# Shaping a nanobody interface with a helix-turn-helix regulator

The starting design was a 117-residue nanobody (VHH), modeled against a helix-turn-helix transcriptional regulator from Pseudomonadota. It had no reliably predicted position on the target. All structures here were computed, so every effect on binding is a prediction and none is a measurement.

Target sequence: MAKSYQIDDCPVARTLDLIGERWTLLLLRDLLLHGPRRFQDFQASLPGVAPNTLSARLKTMEDNGLVRREMYSERPPRLEYVLTDKGKSLGPVVKAMREWGSKHR

Starting nanobody: EVQLVESGGGLVQPGGSLRLSCAASGGTLYYSLVGWFRQAPGKEREFVAAINVSRGSTAYADSVKGRFTISADNSKNTAYLQMNSLKPEDTAVYYCAKYDDYGFDDWGQGTLVTVSS

The two are predicted to dock like this:
């Protein structure tokens, strides 16, 4: 379970508990832009992330219900990450960040 | 690191049944794909069956469809392979494996299944 900010009734803090760790929003952006992604696809998109960090972030995202792993091959089965409905609902947040960042270079 | 221990192998006559177990420790199977593979003497290891434990979705090799059933009990952190209507060509060492970031990389030691009259 991620650390809490221990702030009563703060929706922004609750959101940060889910997506506030470094890399998490960029992983969400990658999934929103490209759909399902394998572990190595994230490495290609985010060359600065260490493999152990990437693995930990994806695990936390799964634990928080933002992504799930799905089989995409049968011989042998292989896994890719896909957004859940909860994860997809963060699309407007990522869009707002992109718009703000574009305006404030 | 997860450790996987297979059990339930043995000698059985054609047409018989066996149930293999794969118990995990040091990590959970819940958010993972767990698979069974087998290797007969002189042959390459081949895929048998897999389950996405949290989703319940399954995949089977064509040679075992309808005869084998993979399942999982999350409360026991254990996966199972029910093998029915066994044939001599099912004779092999059966391995349990857990999917990691790049593929099936955590393997058990194997359990021998011999189907012979």
């Amino acid at each position: 379970m991620a650390k809490s900010y221990q702030i009563d009734d703060c929706p922004v803090a609750r959101t940060l508990d889910l997506i506030g760790e470094r890399w998490t929003l960029l992983l969400l952006r990658d999934l929103l832009l490209h759909g399902p992604r394998r572990f190595q696809d994230f490495q290609a998109s985010l060359p600065g992330v260490a493999p152990n960090t990437l693995s930990a972030r994806l695990k936390t995202m799964e634990d928080n219900g933002l992504v799930r792993r799905e089989m995409y091959s049968e011989r042998p089965p292989r896994l890719e990450y896909v957004l859940t409905d909860k994860g997809k609902s963060l699309g407007p947040v990522v869009k707002a960040m992109r718009e703000w960042g574009s305006k404030h270079r | 690191e997860v450790q996987l221990v297979e059990s339930g192998g043995g000698l059985v006559q054609p047409g018989g049944s066996l149930r293999l177990s794969c118990a995990a420790s040091g990590g959970t199977l819940y958010y993972s794909l767990v698979g069974w593979f087998r290797q007969a003497p002189g042959k390459e290891r081949e895929f048998v069956a897999a389950i996405n434990v949290s989703r319940g979705s399954t995949a089977y090799a064509d040679s075992v469809k309808g005869r084998f059933t993979i399942s999982a009990d999350n409360s026991k952190n254990t996966a199972y392979l029910q093998m029915n209507s066994l044939k001599p060509e099912d004779t092999a060492v059966y391995y349990c494996a857990k999917y990691d970031d790049y593929g099936f990389d955590d393997w058990g030691q194997g359990t021998l299944v011999t189907v012979s009259s």

Residues are numbered sequentially along each chain, without an antibody numbering scheme. Edits always refer to the nanobody, and target residues are labeled as such. Each mutant was made from, and compared with, the current lead, initially the starting design.

## The three binding loops

The first mutant, L33F in CDR1 with Y99F in CDR3, was predicted to be affinity-reducing. It enlarged one hydrophobic side chain and removed a hydroxyl from another. With no dependable pose before or after, no contact could explain the loss.

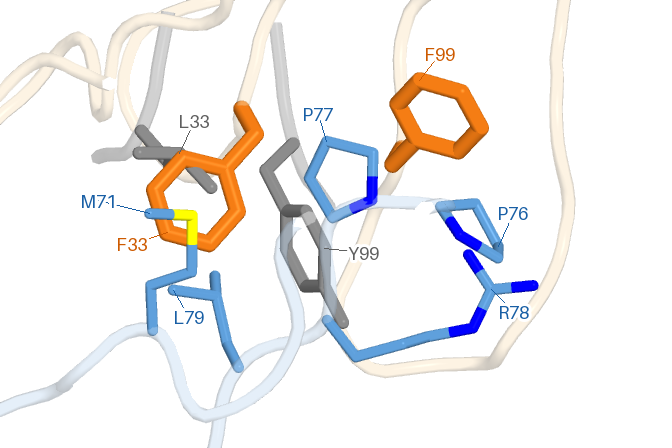
L33F and Y99F near target M71 and P76 to L79, with old side chains gray, new ones orange and target residues blue. In every panel, a dashed line is a polar contact in that particular model; the discussion ignores those that don't recur across predictions.

The next change combined S57W in CDR2 with D101M and Y102Q in CDR3, and the computed verdict was destabilizing for binding. Adding hydrophobic bulk and removing a negative charge left the placement unresolved.

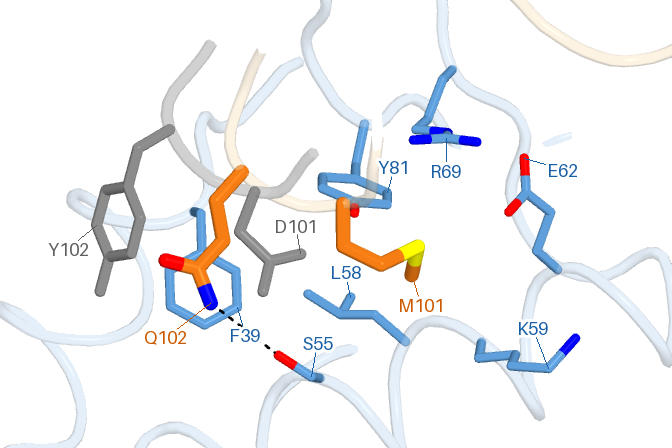
D101M and Y102Q near target F39, S55, K59 and E62.

If tested, L33F with Y99K would be expected to come out behind the current lead. The pose remained uncertain. Both mutants containing F33 had now fared worse, although each also altered position 99.

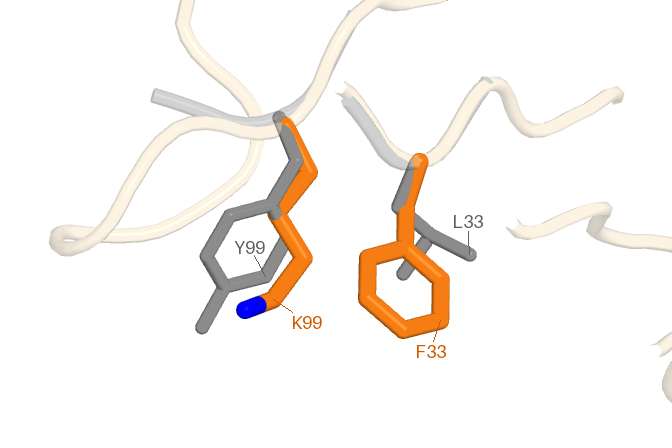
L33F and Y99K, with the old binder laid onto the new pose and no target residue close enough to draw.

The D100W, D101E mutant was classed as reducing predicted affinity. It traded one CDR3 acid for a large ring and lengthened the other, again without a trustworthy pose to interpret.

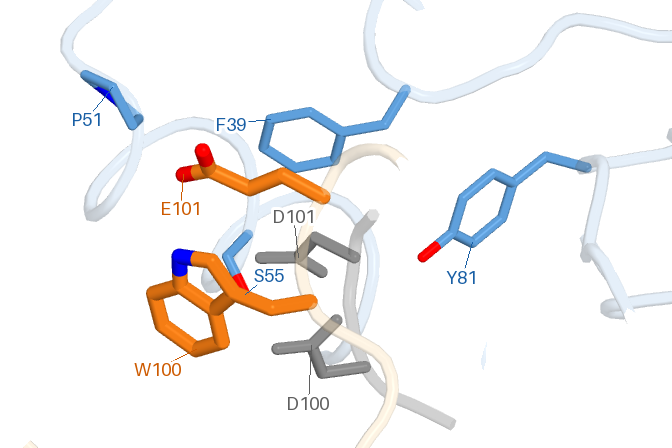
D100W and D101E near target F39, P51, S55 and Y81.

For Y99E, D101H and Y102D together, the modeled verdict was neutral for binding. Replacing two tyrosines with acids and an aspartate with histidine did not settle the nanobody on any site.

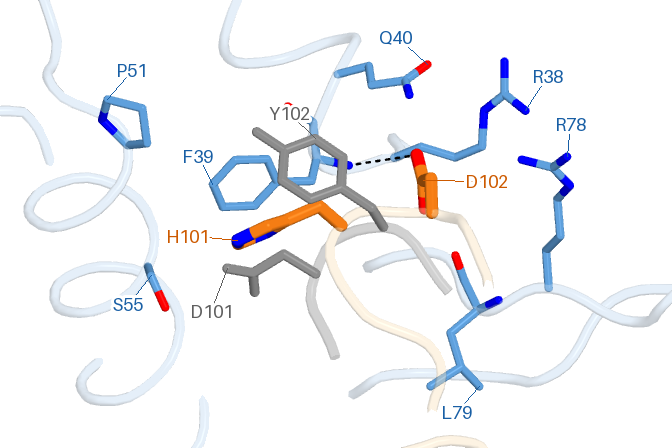
D101H and Y102D near target F39, Q40, P51 and R78.

Y31R with D101G was expected to trail the current lead. CDR1 gained a positive charge and CDR3 lost a side chain, but the docking stayed too uncertain to say why this hurt.

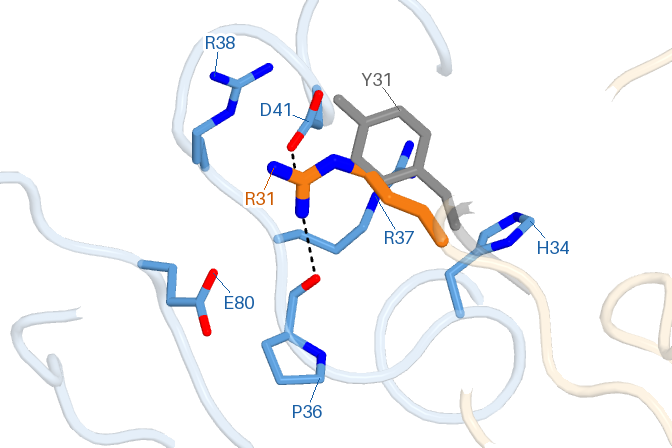
Y31R near target H34, R37, D41 and E80, with the old binder laid onto the new pose.

The Y31R, D101K mutant was predicted to be strongly affinity-enhancing, and it became the current lead. A well-defined pose appeared for the first time. R31 lay against target E62, formed a salt bridge with target D63 and made a backbone hydrogen bond to target R69. K101 rested on target F39.

Arginine suits that pair of helical acids, and lysine's methylene chain can cover an aromatic ring. This mutant differed from the previous one only at 101, so lysine there mattered, and R31 had not been enough alongside glycine.

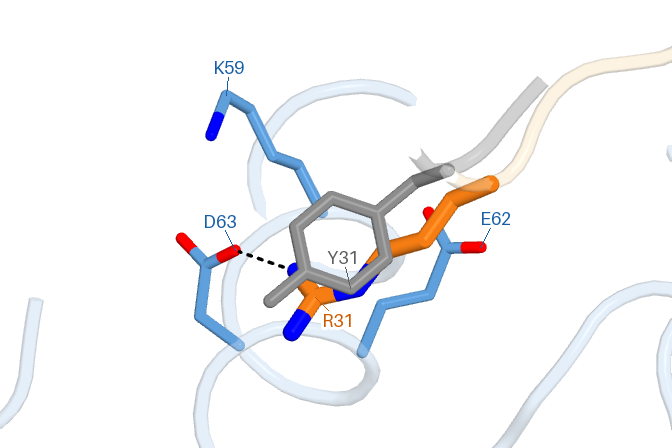
Y31R beside target K59, E62 and D63.

## The target's proline-rich loop and neighboring strands

The change to K101R and F104W drew a neutral verdict for predicted binding. R101 kept lysine's contact with target F39, reached target P51 and hydrogen-bonded to target N52 and S55. F104 had touched target P77, whereas W104 lay on target P76 and hydrogen-bonded to the P77 backbone. Meanwhile, the nanobody's A50 lost target P77 and its R31 approached the like-charged target K59, which may have offset the gains.

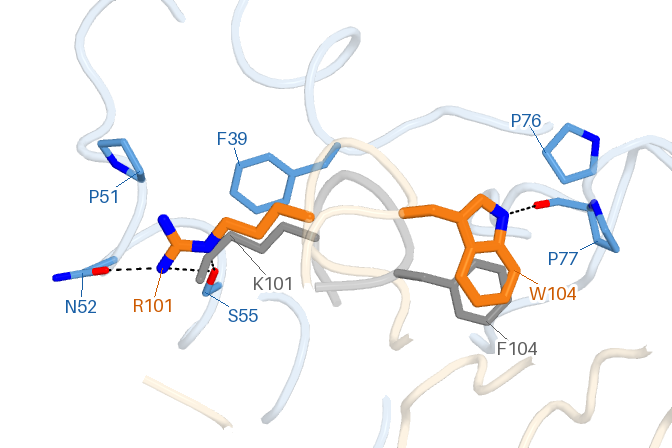
K101R and F104W with target F39, P51, N52, S55, P76 and P77.

If tested, L33I with F104A would be expected to fall far behind the current lead. L33 had nestled among target M71, P77 and L79, and F104 had covered target P77. Afterward, no reliable pose remained. Branching nearer the backbone at 33 and removing the ring at 104 could each have spoiled this hydrophobic fit.

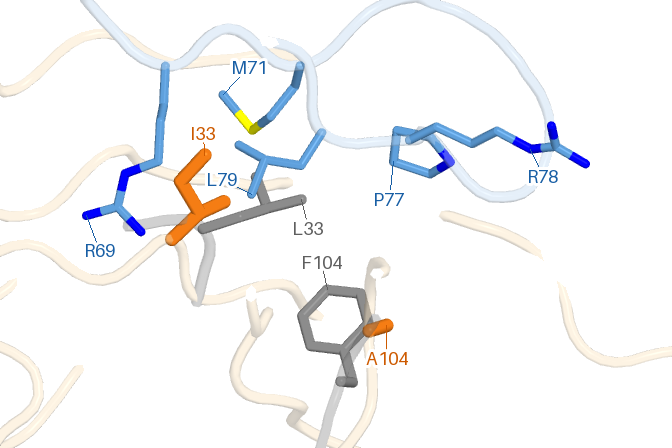
L33I and F104A near target R69, M71, P77, R78 and L79.

The L33M, A59W mutant was computed to be affinity-reducing, and its pose shifted. M33 kept target L79 but exchanged target M71 and P77 for R69. A59 had fitted against target M71 and E74, while W59 only grazed the target strand from R69 to M71. The nanobody's N52 also lost its hydrogen bond to the target R69 backbone. Tryptophan may have been too bulky here, though the methionine could have contributed.

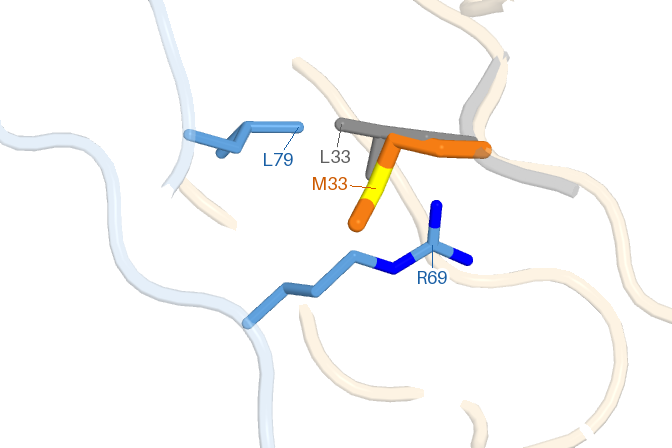
L33M with target R69 and L79, the old binder laid onto the new pose.

For N52F with F104Y, the predicted verdict was stabilizing for binding, and both edits were carried forward. The nanobody's N52 had offered a hydrogen bond to the target R69 backbone; F52 instead covered target R69, M71 and L79. Y104 retained target P77, added P76 and hydrogen-bonded to the P77 backbone.

Aromatic rings pack well against proline, methionine and leucine, so both edits plausibly helped. The nanobody's framework F47 also gained target R75 and P76, although its R55 lost a salt bridge with target E70.

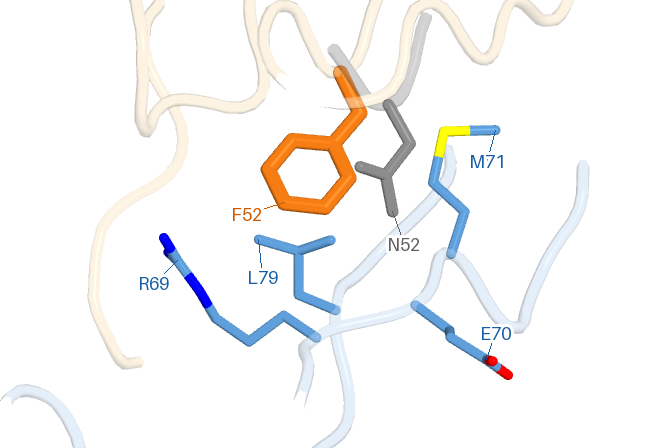
N52F with target R69, E70, M71 and L79.

A50W, T58F and K101Q together were expected to finish far behind the current lead. A50 had sat against target P77, T58 had brushed target M71, and K101 had covered target F39. The mutant no longer docked convincingly. Crowding by the new rings or loss of the lysine could each have been responsible.

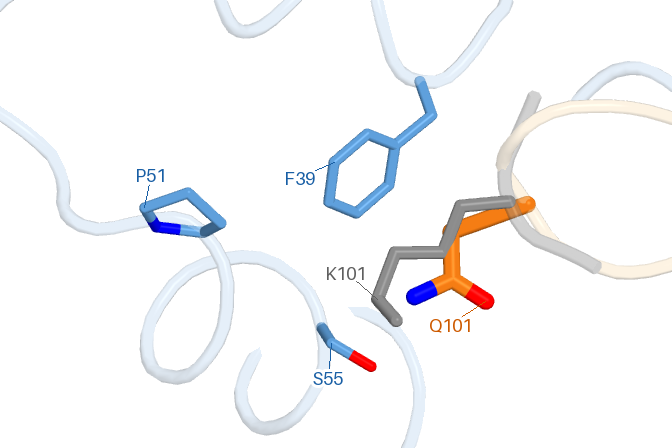
K101Q near target F39, P51 and S55.

## CDR3 and the edges of the interface

The Y30R, Y102G mutant was classed as neutral for predicted affinity. Neither residue at 30 held a steady target contact. Y102 had packed against target F39, Q40 and Q43, with hydrogen bonds to Q43 and, through its backbone, to target R78. G102 made only a backbone hydrogen bond to target Q40. Despite its extensive contacts, the tyrosine appeared dispensable.

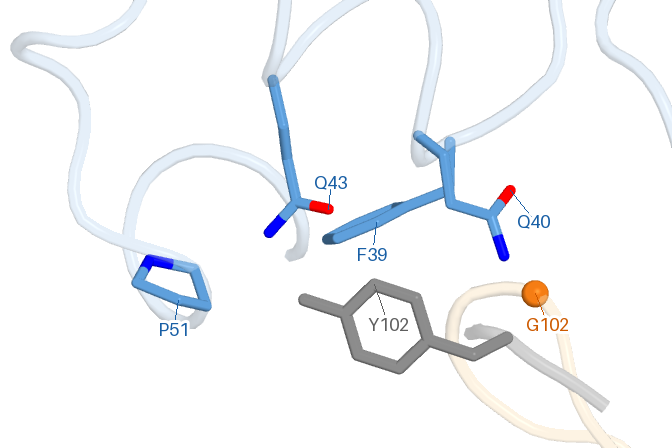
Y102G with target F39, Q40, Q43 and P51.

The change to A59E and Y104F was judged destabilizing for modeled binding. E59 gave up alanine's packing on target P77 for a salt bridge with target R75. F104 still touched both target prolines but lost the hydrogen bond to the P77 backbone. An exposed salt bridge often yields little because both charges must shed water, and this one apparently did not repay the losses.

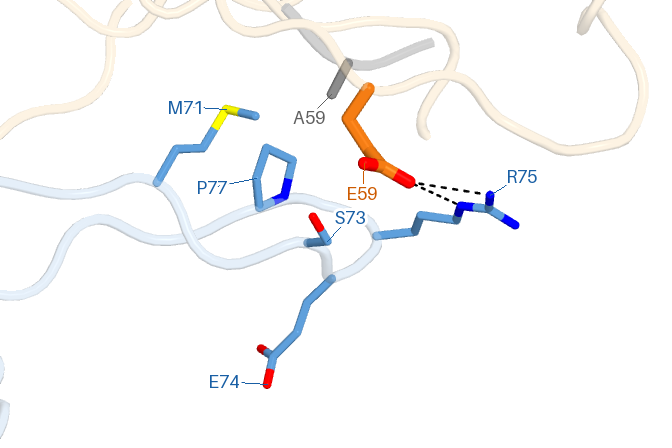
A59E with target M71, E74, R75 and P77.

If tested, A59G with G103N would be expected to come out level with the current lead. G59 lost alanine's contact with target P77 and only skimmed target M71. N103 hydrogen-bonded to target R78, which glycine had hardly reached, while the nanobody's Y99 lost its bond to the target L79 backbone. Gains and losses may have canceled.

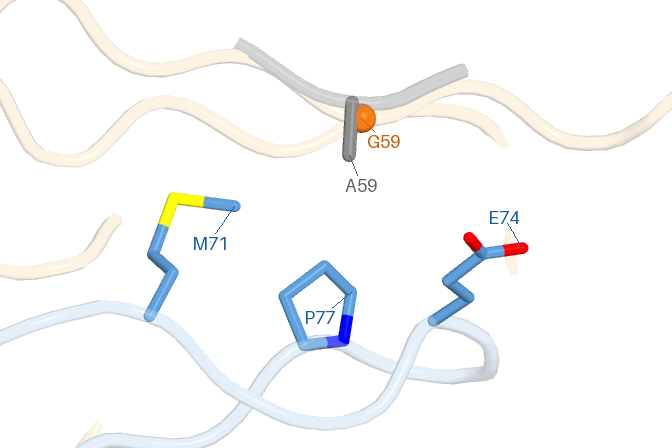
A59G near target M71, E74 and P77.

The Y99E, Y102G, G103E mutant was predicted to be affinity-enhancing, and it became the current lead. Y99 had packed on target R78 and L79 and bonded to the L79 backbone; E99 kept only the L79 packing. G102 shed the tyrosine's side-chain contacts but retained its backbone bond to target R78. E103 turned a glancing contact with that arginine into a salt bridge, and K101 gained a hydrogen bond to target N52.

Negative charge near target R78 was a plausible benefit, perhaps helped by a more flexible loop. Y99E and Y102G had each appeared in neutral mutants, but no mutant isolated G103E.

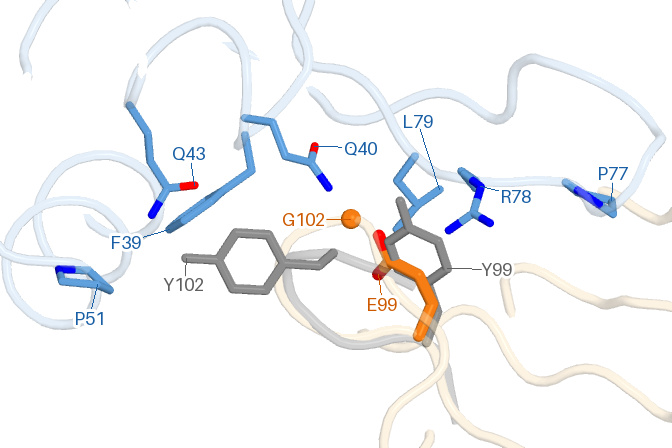
Y99E and Y102G with target F39, Q40, Q43, R78 and L79.

For T28S with Y30R, the computed verdict was neutral for binding. Neither CDR1 position touched the target steadily before or after, consistent with the lack of effect.

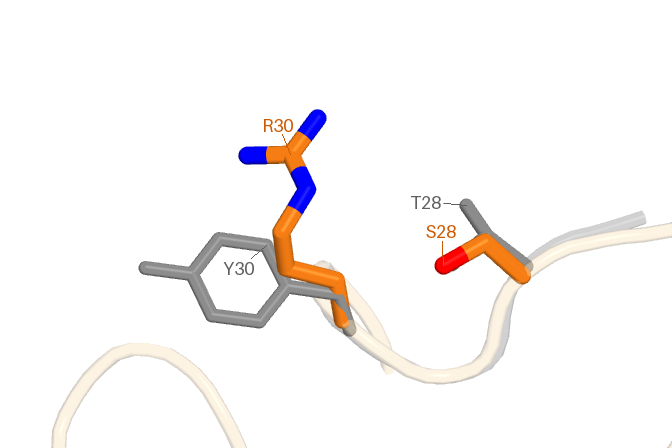
T28S and Y30R, with no target residue close enough to draw.

Y30R with D105A was expected to come out ahead of the current lead, and both edits were kept. Neither position had a lasting target contact in either form, so direct contacts did not explain the gain. Elsewhere, K101 gained packing against target P51, N52 and S55, while E99 lost target L79. Since Y30R had appeared in two neutral mutants, D105A was the likelier contributor, perhaps by letting CDR3 settle differently, but it was never tried alone.

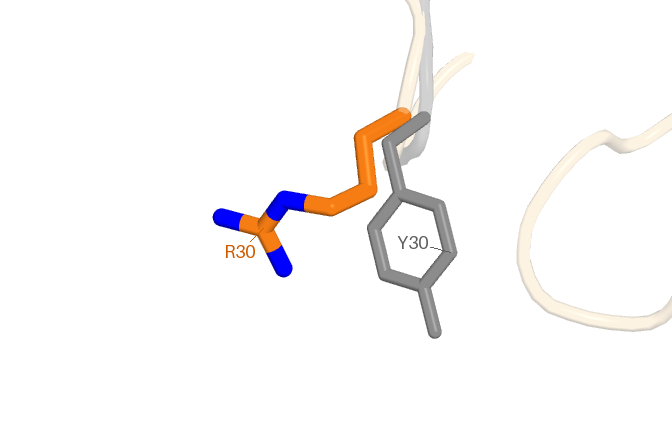
Y30R, with no target residue close enough to draw.

## The whole interface

That last mutant was the best design overall, with a confidently modeled interface and far better predicted binding than the start. It carried Y30R, Y31R, N52F, Y99E, D101K, Y102G, G103E, F104Y and D105A.

Final nanobody: EVQLVESGGGLVQPGGSLRLSCAASGGTLRRSLVGWFRQAPGKEREFVAAIFVSRGSTAYADSVKGRFTISADNSKNTAYLQMNSLKPEDTAVYYCAKEDKGEYADWGQGTLVTVSS

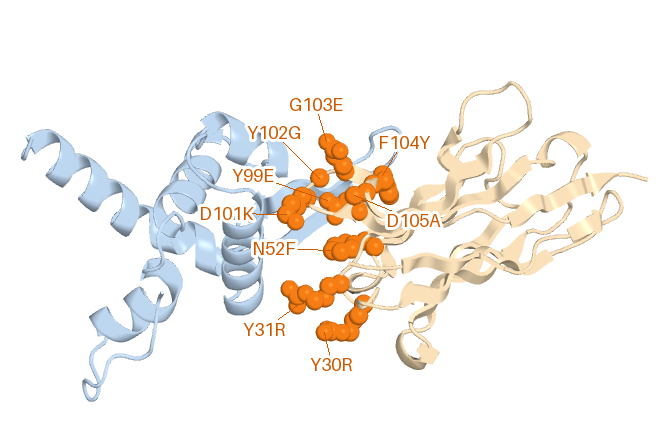
The final complex, with the target pale blue, the binder pale orange and side chains that differ from the start shown as orange spheres.

The predictions favor two long, basic side chains on the binder. Arginine at 31 pairs with target E62 and D63, despite the nearby target K59 and R69. Lysine at 101 lies across target F39, P51, N52 and S55, and arginine appeared tolerable there.

They also favor close hydrophobic packing on the target's strands and proline-rich loop. Leucine at 33 and phenylalanine at 52 cover target L79. Tyrosine at 104 meets target P76 and P77 and bonds to the P77 backbone, supported by the binder's framework F37 and F47 and its small alanines at 50 and 59.

Around target R78, the predictions favor a binder backbone hydrogen bond from 102, where glycine suffices. Acids at 99 and 103 belonged to an improved mutant, though neither held a steady contact in the final model.

The edits to avoid, on evidence from combined changes, are replacing L33, removing the ring or hydroxyl at 104, putting glycine or glutamine at 101, adding bulky rings at 50, 58 or 59, and putting glutamate at 59. Extra contacts alone did not guarantee better predicted binding.